# Antibody variants against a Nitrospira PC4 domain protein

The binder covers one side of a target helix, together with a neighbouring strand and the loop that follows it. This surface mixes hydrophobic side chains with glutamines and charged residues. It belongs to a transcriptional coactivator p15 (PC4) C-terminal domain-containing protein from Nitrospira. All structures and binding changes described here are computational predictions, not experimental observations.

Target sequence: MAPQDKKPKPVTTLRCSGIKASIWKNEGMNGPFYNVTVTRSYKGQDGVWKNSESFGLADLEALLVVAQQAKLWVTERSER

Starting antibody Fv: VH: QVQLQESGPGLVKPSETLSLTCTVSGFDEDDSYYHWVRQAPGKGLEWLGVIFDSGKTFYNTPFTSRLTISVDTSKNQFSLKLSSVTAADTAVYYCARRDPDFNIHWGQGTLVTVSS VL: EIVLTQSPDFQSVTPKEKVTITCRASQSVKLSLHWYQQKPDQSPKLLIKHGSYRASGIPSRFSGSGSGTDFTLTINSLEAEDAATYYCQQYYNSRWTFGQGTKLEIK

The predicted pose of the binder on its target:
């Protein structure tokens, strides 16, 4: 087996105001299913984009936006 | 910079099929949704349907029997076919692209007149 | 179907005044509402995303607020170039709907 797996990547990403919802497809016993990760993206002092799992008050509305849209995205792909 | 351009005949006879193509510069194969919207003279905006980059479509209910939206990624195009047209289908037709940041990019619109 | 009802249908306003346009949804769309500006013979132009986020390049005199069923577009210190028709649009599901429009004229 190869010693290093390539990193999985999301099937899609939804963004609002620096808040990012990444959608991941997984294979389960009952067929494919989706998981969602939500992060806040910011640019560090070194110029490198970084992710945080903490959200200030100003970020919460954008969090609601991306979460709702991620739910819609998954719902549309889960319906026949 | 994303640009959309509608093309197709400006005049269509009643009972025939209205056929339009939207050409997208910088067409992204992922992460975008492509819509058709129309506006009858002096009226508001009316959503017709959407096609995902995967080819999945959703149509506005009044149009489900007459409307087909398709995509050709090799040509950076998506298309509208509306069958059995009447004078009520006379409108400016817009294509629009929704990107992952929920920006909406509109074509300039093309007038289609349904007349004998 | 989610119906969007705008108010007013038409308004004639003096420059520099504050203008408020409302959009009421027949059911909650949460934050899934956009505002557009459309001038004669032009495509719609996105102004506000998600009820309150200005689109790129939109002047700060435009602002949006609201969630659920009640949304407001505000134009502070109206300018002559703001004469246009304004539409709200929901995207709560994959099916868009638009409000009937509000035509804004400058005295």
């Amino acid at each position: 087996m190869a010693p290093q797996d390539k990193k999985p990547k999301p099937v899609t990403t939804l963004r609002c105001s620096g808040i990012k919802a990444s959608i991941w497809k997984n294979e389960g016993m009952n067929g494919p299913f989706y998981n969602v990760t939500v992060t806040r993206s910011y640019k560090g002092q070194d110029g490198v984009w970084k992710n945080s799992e903490s959200f200030g008050l100003a970020d919460l509305e954008a969090l609601l936006v991306v979460a709702q849209q991620a739910k819609l995205w998954v719902t549309e792909r889960s319906e026949r | 910079q994303v640009q959309l351009q509608e093309s197709g005949p400006g005049l269509v006879k009643p009972s025939e099929t209205l056929s339009l193509t939207c050409t997208v510069s910088g067409f992204d194969e992922d992460d975008s949704y492509y819509h058709w919207v129309r506006q009858a003279p002096g009226k508001g905006l009316e959503w017709l349907g959407v096609i995902f980059d995967s080819g999945k479509t959703f149509y506005n209910t009044p149009f489900t029997s007459r409307l087909t939206i398709s995509v050709d990624t090799s040509k950076n195009q998506f298309s509208l076919k509306l069958s059995s047209v009447t004078a009520a289908d006379t409108a400016v037709y817009y294509c629009a692209r929704r990107d992952p940041d929920f920006n909406i990019h509109w074509g300039q619109g093309t007038l289609v007149t349904v007349s004998s | 179907e989610i119906v969007l009802t705008q108010s007013p249908d038409f308004q004639s306003v003096t420059p520099k005044e504050k203008v408020t346009i409302t959009c009421r949804a027949s059911q909650s769309v949460k934050l899934s509402l956009h505002w557009y500006q459309q001038k004669p013979d032009q495509s719609p132009k996105l102004l506000i995303k998600h009820g309150s986020y200005r689109a790129s390049g939109i002047p700060s005199r435009f602002s949006g607020s609201g969630s659920g069923t009640d949304f407001t577009l505000t134009i502070n210190s109206l300018e002559a170039e703001d004469a246009a028709t304004y539409y709200c649009q929901q995207y709560y599901n994959s099916r868009w709907t638009f409000g009937q429009g509000t035509k804004l004229e400058i005295k």

Binder residues are marked HC (heavy chain) or LC (light chain), and unmarked residues belong to the target. Numbering runs sequentially along each chain and follows no antibody scheme. Each trial is compared with the parent sequence, meaning the best design up to that point.

## 1. LC His50 and LC Ser94

The predicted effect of LC His50 to Trp with LC Ser94 to Leu, judged against the parent sequence, is a reduction in binding. In the parent, LC His50 rests against Cys16 and Val65, while LC Ser94 hydrogen-bonds to Glu76. Tryptophan may crowd its site, and a leucine side chain cannot form that bond, but the variant has no reliable pose to confirm either explanation.

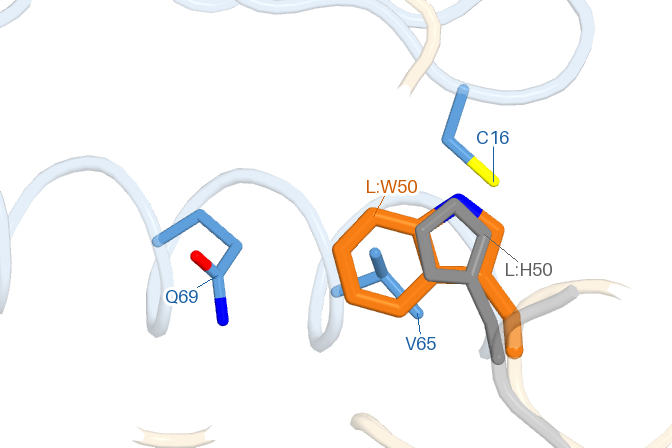
LC His50 to Trp is overlaid on the parent pose near Cys16, Val65 and Gln69, with the old side chain gray, the new one orange and target residues blue. These views use one predicted model apiece and draw its polar contacts as dashes; the text follows the consensus of the predictions, so the two can differ.

## 2. HC Asp101 and LC Leu31

Against the parent sequence, the variant with HC Asp101 to Met and LC Leu31 to Arg loses on predicted affinity. HC Asp101 only grazes Arg15, whereas LC Leu31 covers Leu64 and Val65. Placing a charge on that hydrophobic patch is a plausible cost, although the new complex is uncertain and either mutation could be responsible.

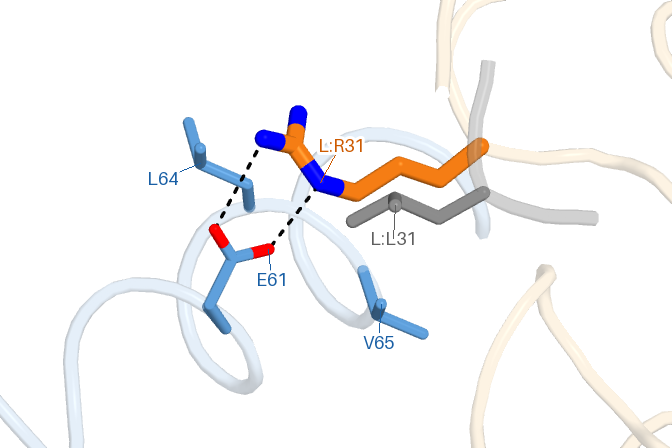
LC Leu31 to Arg is shown beside Glu61, Leu64 and Val65.

## 3. HC Asp31 and HC Phe52

The binder with HC Asp31 to Glu and HC Phe52 to Asp is predicted to be comparable to the parent sequence. The longer HC Glu31 turns a glancing contact with Thr12 into packing and a hydrogen bond. HC Asp52 trades packing against Glu76 for a salt bridge to Arg77, and HC Asp30 gains one to Arg15. Lost packing and the cost of shedding water may offset these gains. The parent stays.

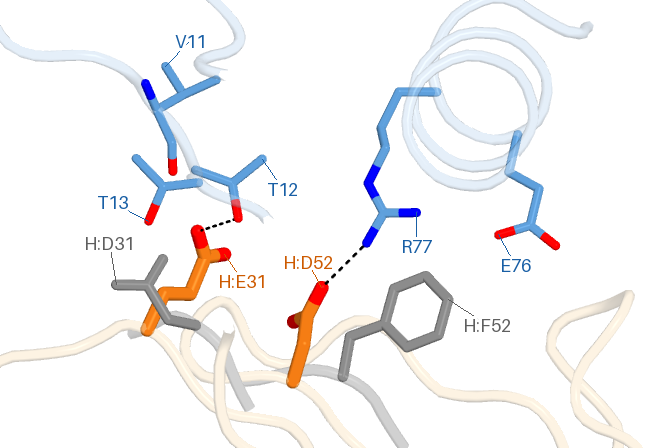
HC Asp31 to Glu and HC Phe52 to Asp appear with Thr12, Glu76 and Arg77.

## 4. HC Asp31 and HC Phe58

If HC Asp31 to Gly and HC Phe58 to Tyr are made, binding is expected to be comparable. HC position 31 remains marginal near Thr12. Unlike the phenylalanine here, HC Tyr58 lies against Glu76 and hydrogen-bonds to it, but HC Lys56 loses its bond to the Glu76 backbone. This may be an even exchange, and neither mutation is kept.

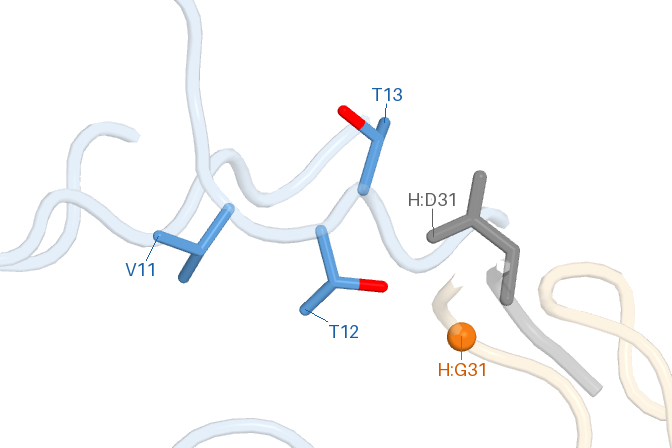
HC Asp31 to Gly is shown near Val11, Thr12 and Thr13.

## 5. LC Ser32 and LC Tyr91

For LC Ser32 to Ala with LC Tyr91 to Arg, the affinity prediction is a large improvement over the parent sequence. LC Ser32 gives up hydrogen bonds to Gln68 and Gln69, LC Tyr91 gives up packing against Gln69, and both replacements only brush the helix.

The new packing is on the other chain: HC Asp31 meets Thr12, HC Tyr33 meets Trp73 and HC Phe102 meets Arg15. Loosening the light chain's hold may let the heavy chain seat better, though the share of each mutation is unknown. Both enter the parent sequence.

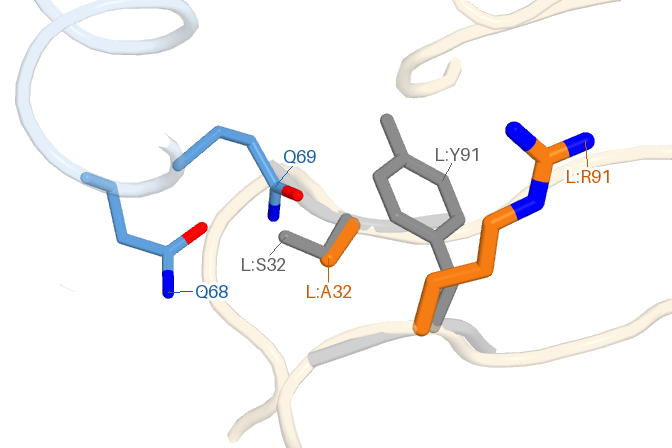
LC Ser32 to Ala and LC Tyr91 to Arg appear with Gln68 and Gln69.

## 6. HC Tyr33 and HC Phe52

In this binder, HC Tyr33 to Leu with HC Phe52 to Tyr reduces predicted binding. HC Tyr33 leans on Trp73 and hydrogen-bonds to Glu76 and Arg77, while leucine scarcely reaches Arg77. HC Tyr52 keeps the packing against Glu76 and Arg77 and adds a hydrogen bond to Glu76, apparently too little to compensate.

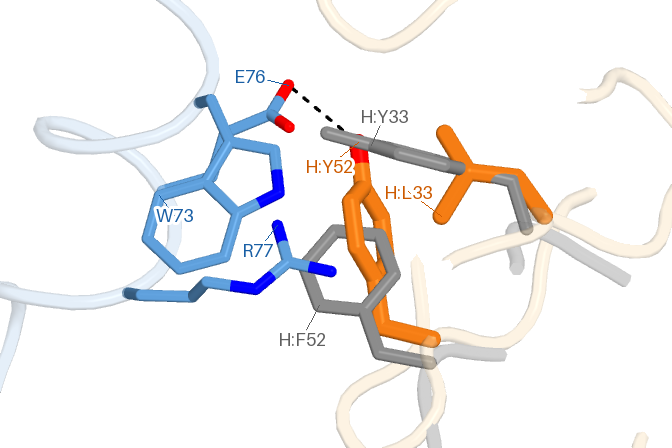
HC Tyr33 to Leu and HC Phe52 to Tyr are shown with Trp73, Glu76 and Arg77.

## 7. HC Phe102 and LC Ser52

The computed effect of HC Phe102 to Thr with LC Ser52 to Asn is a large reduction in binding. HC Phe102, in CDR-H3, spans Leu14 and Arg15 on the strand and Gln69 on the helix, while LC Ser52 hardly meets Glu61. Threonine is probably too small to replace the ring, but the variant cannot be placed with confidence.

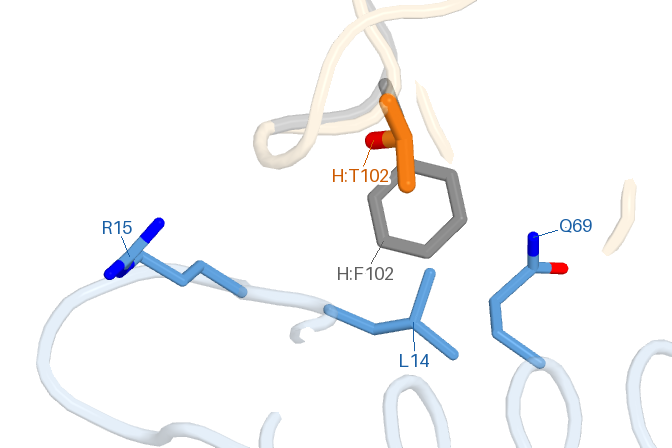
HC Phe102 to Thr is shown among Leu14, Arg15 and Gln69.

## 8. HC Asp101

Against the parent sequence, the HC Asp101 to Asn variant wins on predicted affinity. In the current parent, the aspartate lies against Arg15 and forms a salt bridge with it. The similarly sized, neutral asparagine makes only faint contact. These contacts do not explain the gain, although an exposed salt bridge often contributes little because water competes for both charges. The mutation is carried forward.

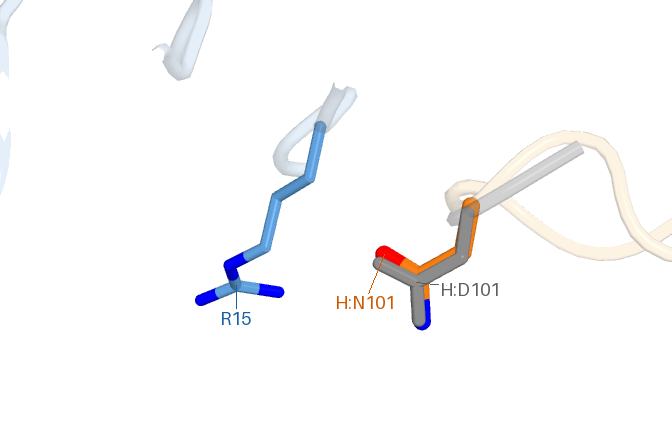
HC Asp101 to Asn is shown next to Arg15.

## 9. HC Asp30 and HC Lys56

The binder with HC Asp30 to Ser and HC Lys56 to Tyr is predicted to be much weaker than the parent sequence. HC Asp30 has no stable target contact, while HC Lys56 donates a hydrogen bond to the Glu76 backbone. A flexible, positive side chain may suit this acidic spot better than a ring, but no dependable pose supports the inference.

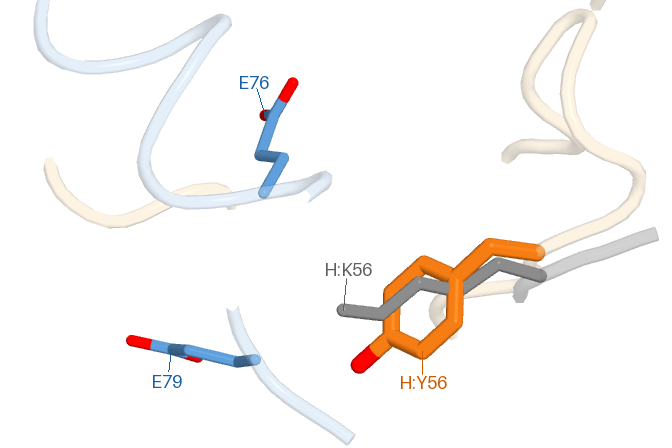
HC Lys56 to Tyr is overlaid on the parent pose near Glu76 and Glu79.

## 10. HC Phe52 and HC Lys56

If HC Phe52 to Tyr and HC Lys56 to Asn are made, binding is expected to be far poorer. The parent residues pack against Glu76 and Arg77 and bond to the Glu76 backbone, respectively, and the variant's contacts are unresolved. Since HC Tyr52 retains its packing in trial 6, suspicion falls tentatively on the short, uncharged asparagine.

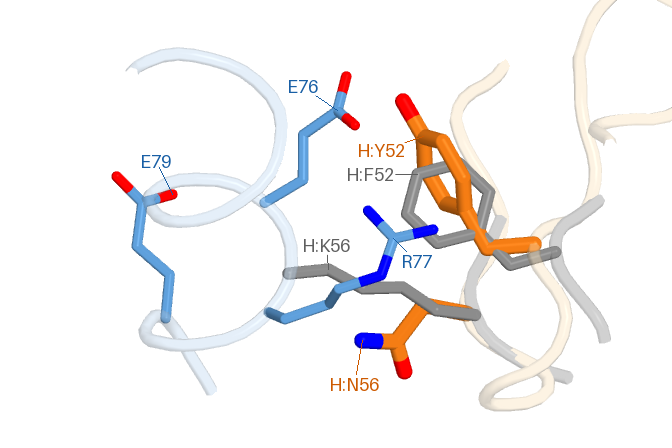
HC Phe52 to Tyr and HC Lys56 to Asn are overlaid on the parent pose by Glu76, Arg77 and Glu79.

## 11. LC His50 and LC Tyr53

For LC His50 to Ala with LC Tyr53 to Glu, computed affinity declines steeply from the parent sequence. Together these CDR-L2 rings cover Cys16, Ser17, Ala62 and Val65, and LC Tyr53 hydrogen-bonds to the Ala62 backbone. No trustworthy pose emerges for the variant. Removing the rings probably strips away packing, and the new glutamate may also repel Glu61.

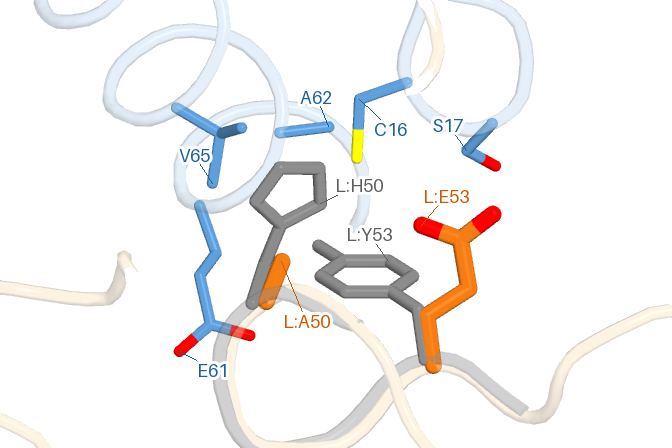
LC His50 to Ala and LC Tyr53 to Glu are overlaid on the parent pose near Cys16, Ser17, Glu61, Ala62 and Val65.

## 12. HC Tyr33

In this binder, HC Tyr33 to Phe sharply reduces predicted binding. The phenylalanine ring contacts Trp73, but the hydrogen bonds to Glu76 and Arg77 disappear, and HC Phe52 loses its packing against Arg77. The mutation removes only a hydroxyl, so that group appears to anchor this end of the helix.

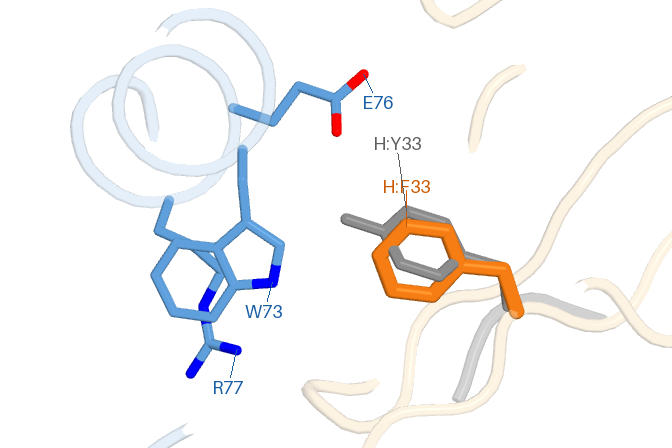
HC Tyr33 to Phe appears with Trp73, Glu76 and Arg77.

## 13. HC Phe102

The modelled effect of HC Phe102 to His, judged against the parent sequence, is a large reduction in binding. Histidine stays on Gln69 but releases Leu14 and Arg15. HC Pro100 loses its Leu14 packing and its backbone pairing with Arg15, and HC Asp31 no longer packs against Thr12.

New hydrogen bonds link HC Pro100 to Gln69, HC Asn101 to the Arg15 backbone and LC Leu31 to Gln68, without making up the loss. In line with trial 7, the strand seems to need a large hydrophobic ring here.

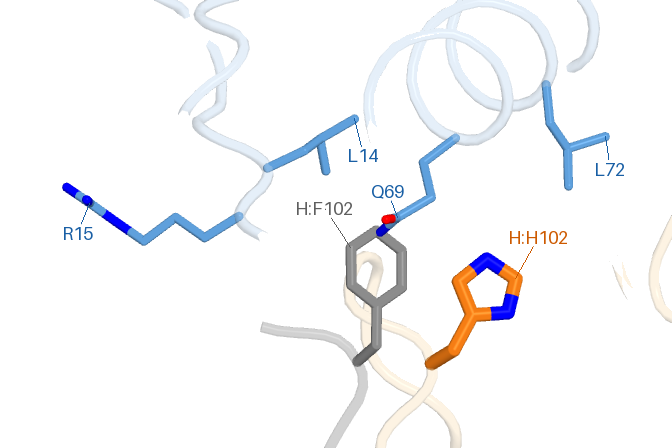
HC Phe102 to His is shown with Leu14, Arg15, Gln69 and Leu72.

## 14. LC Lys30 and LC Asn93

Against the parent sequence, the variant with LC Lys30 to Leu and LC Asn93 to Thr ties on predicted affinity. Leucine rests on Gln68 as lysine does, and LC position 93 still only skims Leu72. The LC Val29 backbone gains a hydrogen bond to Gln68 with no evident benefit. Neither mutation is retained.

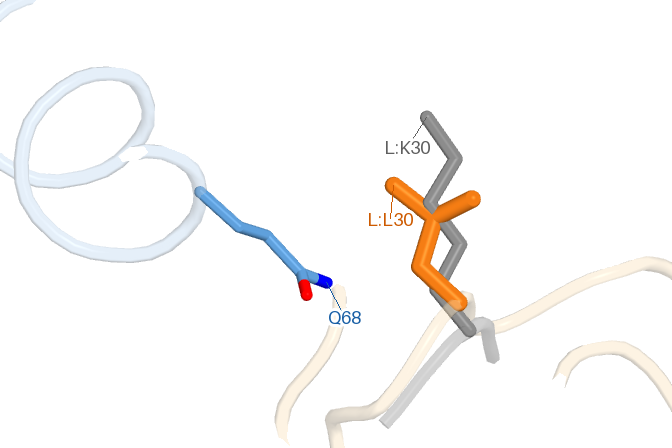
LC Lys30 to Leu is shown beside Gln68.

## 15. LC Lys30

The binder with LC Lys30 to Leu alone is predicted to be comparable to the parent sequence. Its packing against Gln68 persists. The backbones of LC Val29 and LC Leu31 gain hydrogen bonds to that glutamine, while LC Tyr92 stops packing against it. The lysine's charge appears dispensable, and the parent is unchanged.

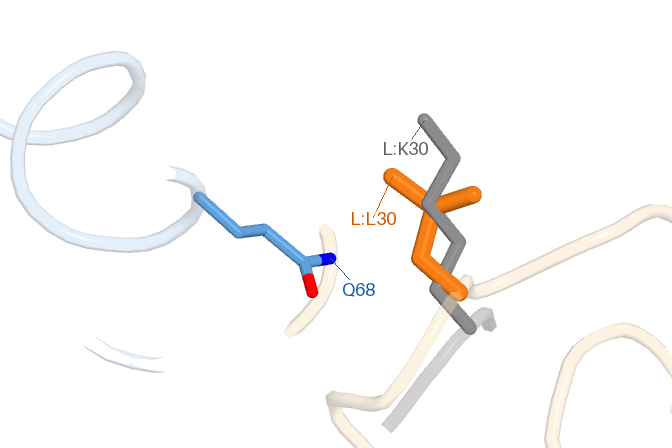
LC Lys30 to Leu appears with Gln68.

## 16. HC Phe52 and HC Lys56

If HC Phe52 to Leu and HC Lys56 to Arg are made, binding is expected to be better. HC Leu52 keeps the packing against Glu76 but not Arg77. HC Arg56 preserves the hydrogen bond to the Glu76 backbone and now packs against that residue, as does HC Tyr33. Arginine keeps the length and charge removed in trials 9 and 10 and offers a broader tip, which may help, but its effect cannot be separated from leucine's. Both mutations are kept.

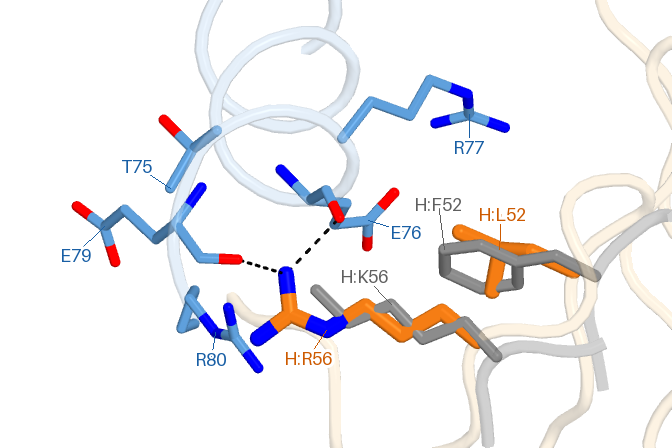
HC Phe52 to Leu and HC Lys56 to Arg are shown with Thr75, Glu76, Arg77, Glu79 and Arg80.

## 17. HC Phe58

For HC Phe58 to His, the affinity prediction is a large decline from the parent sequence. In this parent the phenylalanine sits against Glu76. Histidine makes no lasting target contact, and LC Ser94 also loses its Glu76 packing. With tyrosine tolerated in trial 4, this suggests that the position needs the larger, less polar six-membered ring.

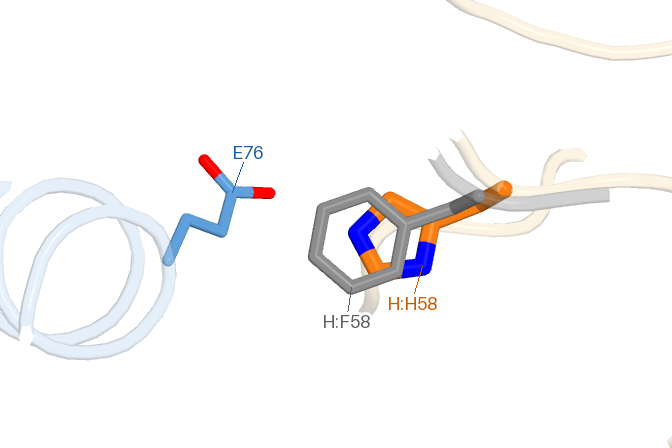
HC Phe58 to His is shown near Glu76.

## The resulting design

The best design is the trial 16 variant, predicted to bind far better than the start and modelled with a confident interface. It carries HC Phe52 to Leu, HC Lys56 to Arg, HC Asp101 to Asn, LC Ser32 to Ala and LC Tyr91 to Arg.

Final sequence: VH: QVQLQESGPGLVKPSETLSLTCTVSGFDEDDSYYHWVRQAPGKGLEWLGVILDSGRTFYNTPFTSRLTISVDTSKNQFSLKLSSVTAADTAVYYCARRDPNFNIHWGQGTLVTVSS VL: EIVLTQSPDFQSVTPKEKVTITCRASQSVKLALHWYQQKPDQSPKLLIKHGSYRASGIPSRFSGSGSGTDFTLTINSLEAEDAATYYCQQRYNSRWTFGQGTKLEIK

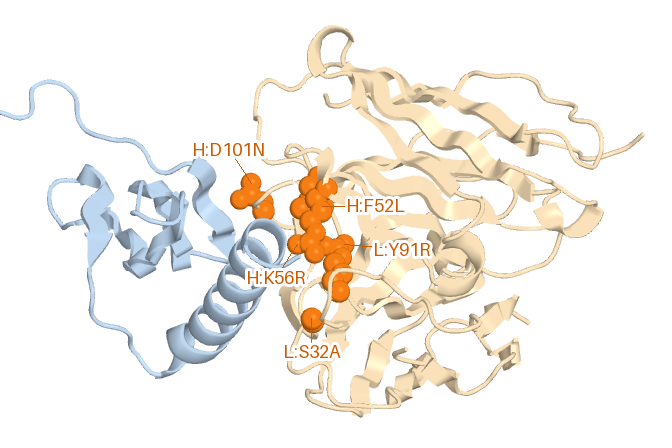
The final complex shows the target in pale blue, the binder in pale orange and side chains that differ from the start as orange spheres.

## What this target wants from a binder

Around Glu76 and Arg77, the predictions favor hydrogen bonds surrounded by packing. That means HC Tyr33 with its hydroxyl, a long positive side chain at HC position 56 and a phenyl ring at HC position 58. HC position 52 is more permissive, with leucine doing best when paired with HC Arg56. In the final model, HC Asp31 and HC Asp53 form salt bridges to Arg77, and LC Ser94 hydrogen-bonds to Glu76.

Along the strand, the predictions favor hydrophobic HC Phe102, neutral asparagine at HC position 101 and intact backbone pairing between HC Pro100 and Arg15. On the light chain, they favor keeping LC Leu31, LC His50 and LC Tyr53 over the Cys16, Ala62 and Val65 patch, and combining LC Ala32 with LC Arg91, although this evidence comes from paired mutations. LC position 30 accepts lysine or leucine.

The predictions argue against smaller polar replacements for HC Phe58 or HC Phe102, loss of the HC Tyr33 hydroxyl and, less certainly, neutral residues at HC position 56 or new charges on the hydrophobic patch. Extra hydrogen bonds and salt bridges do not reliably improve predicted binding, particularly when they come at the expense of packing.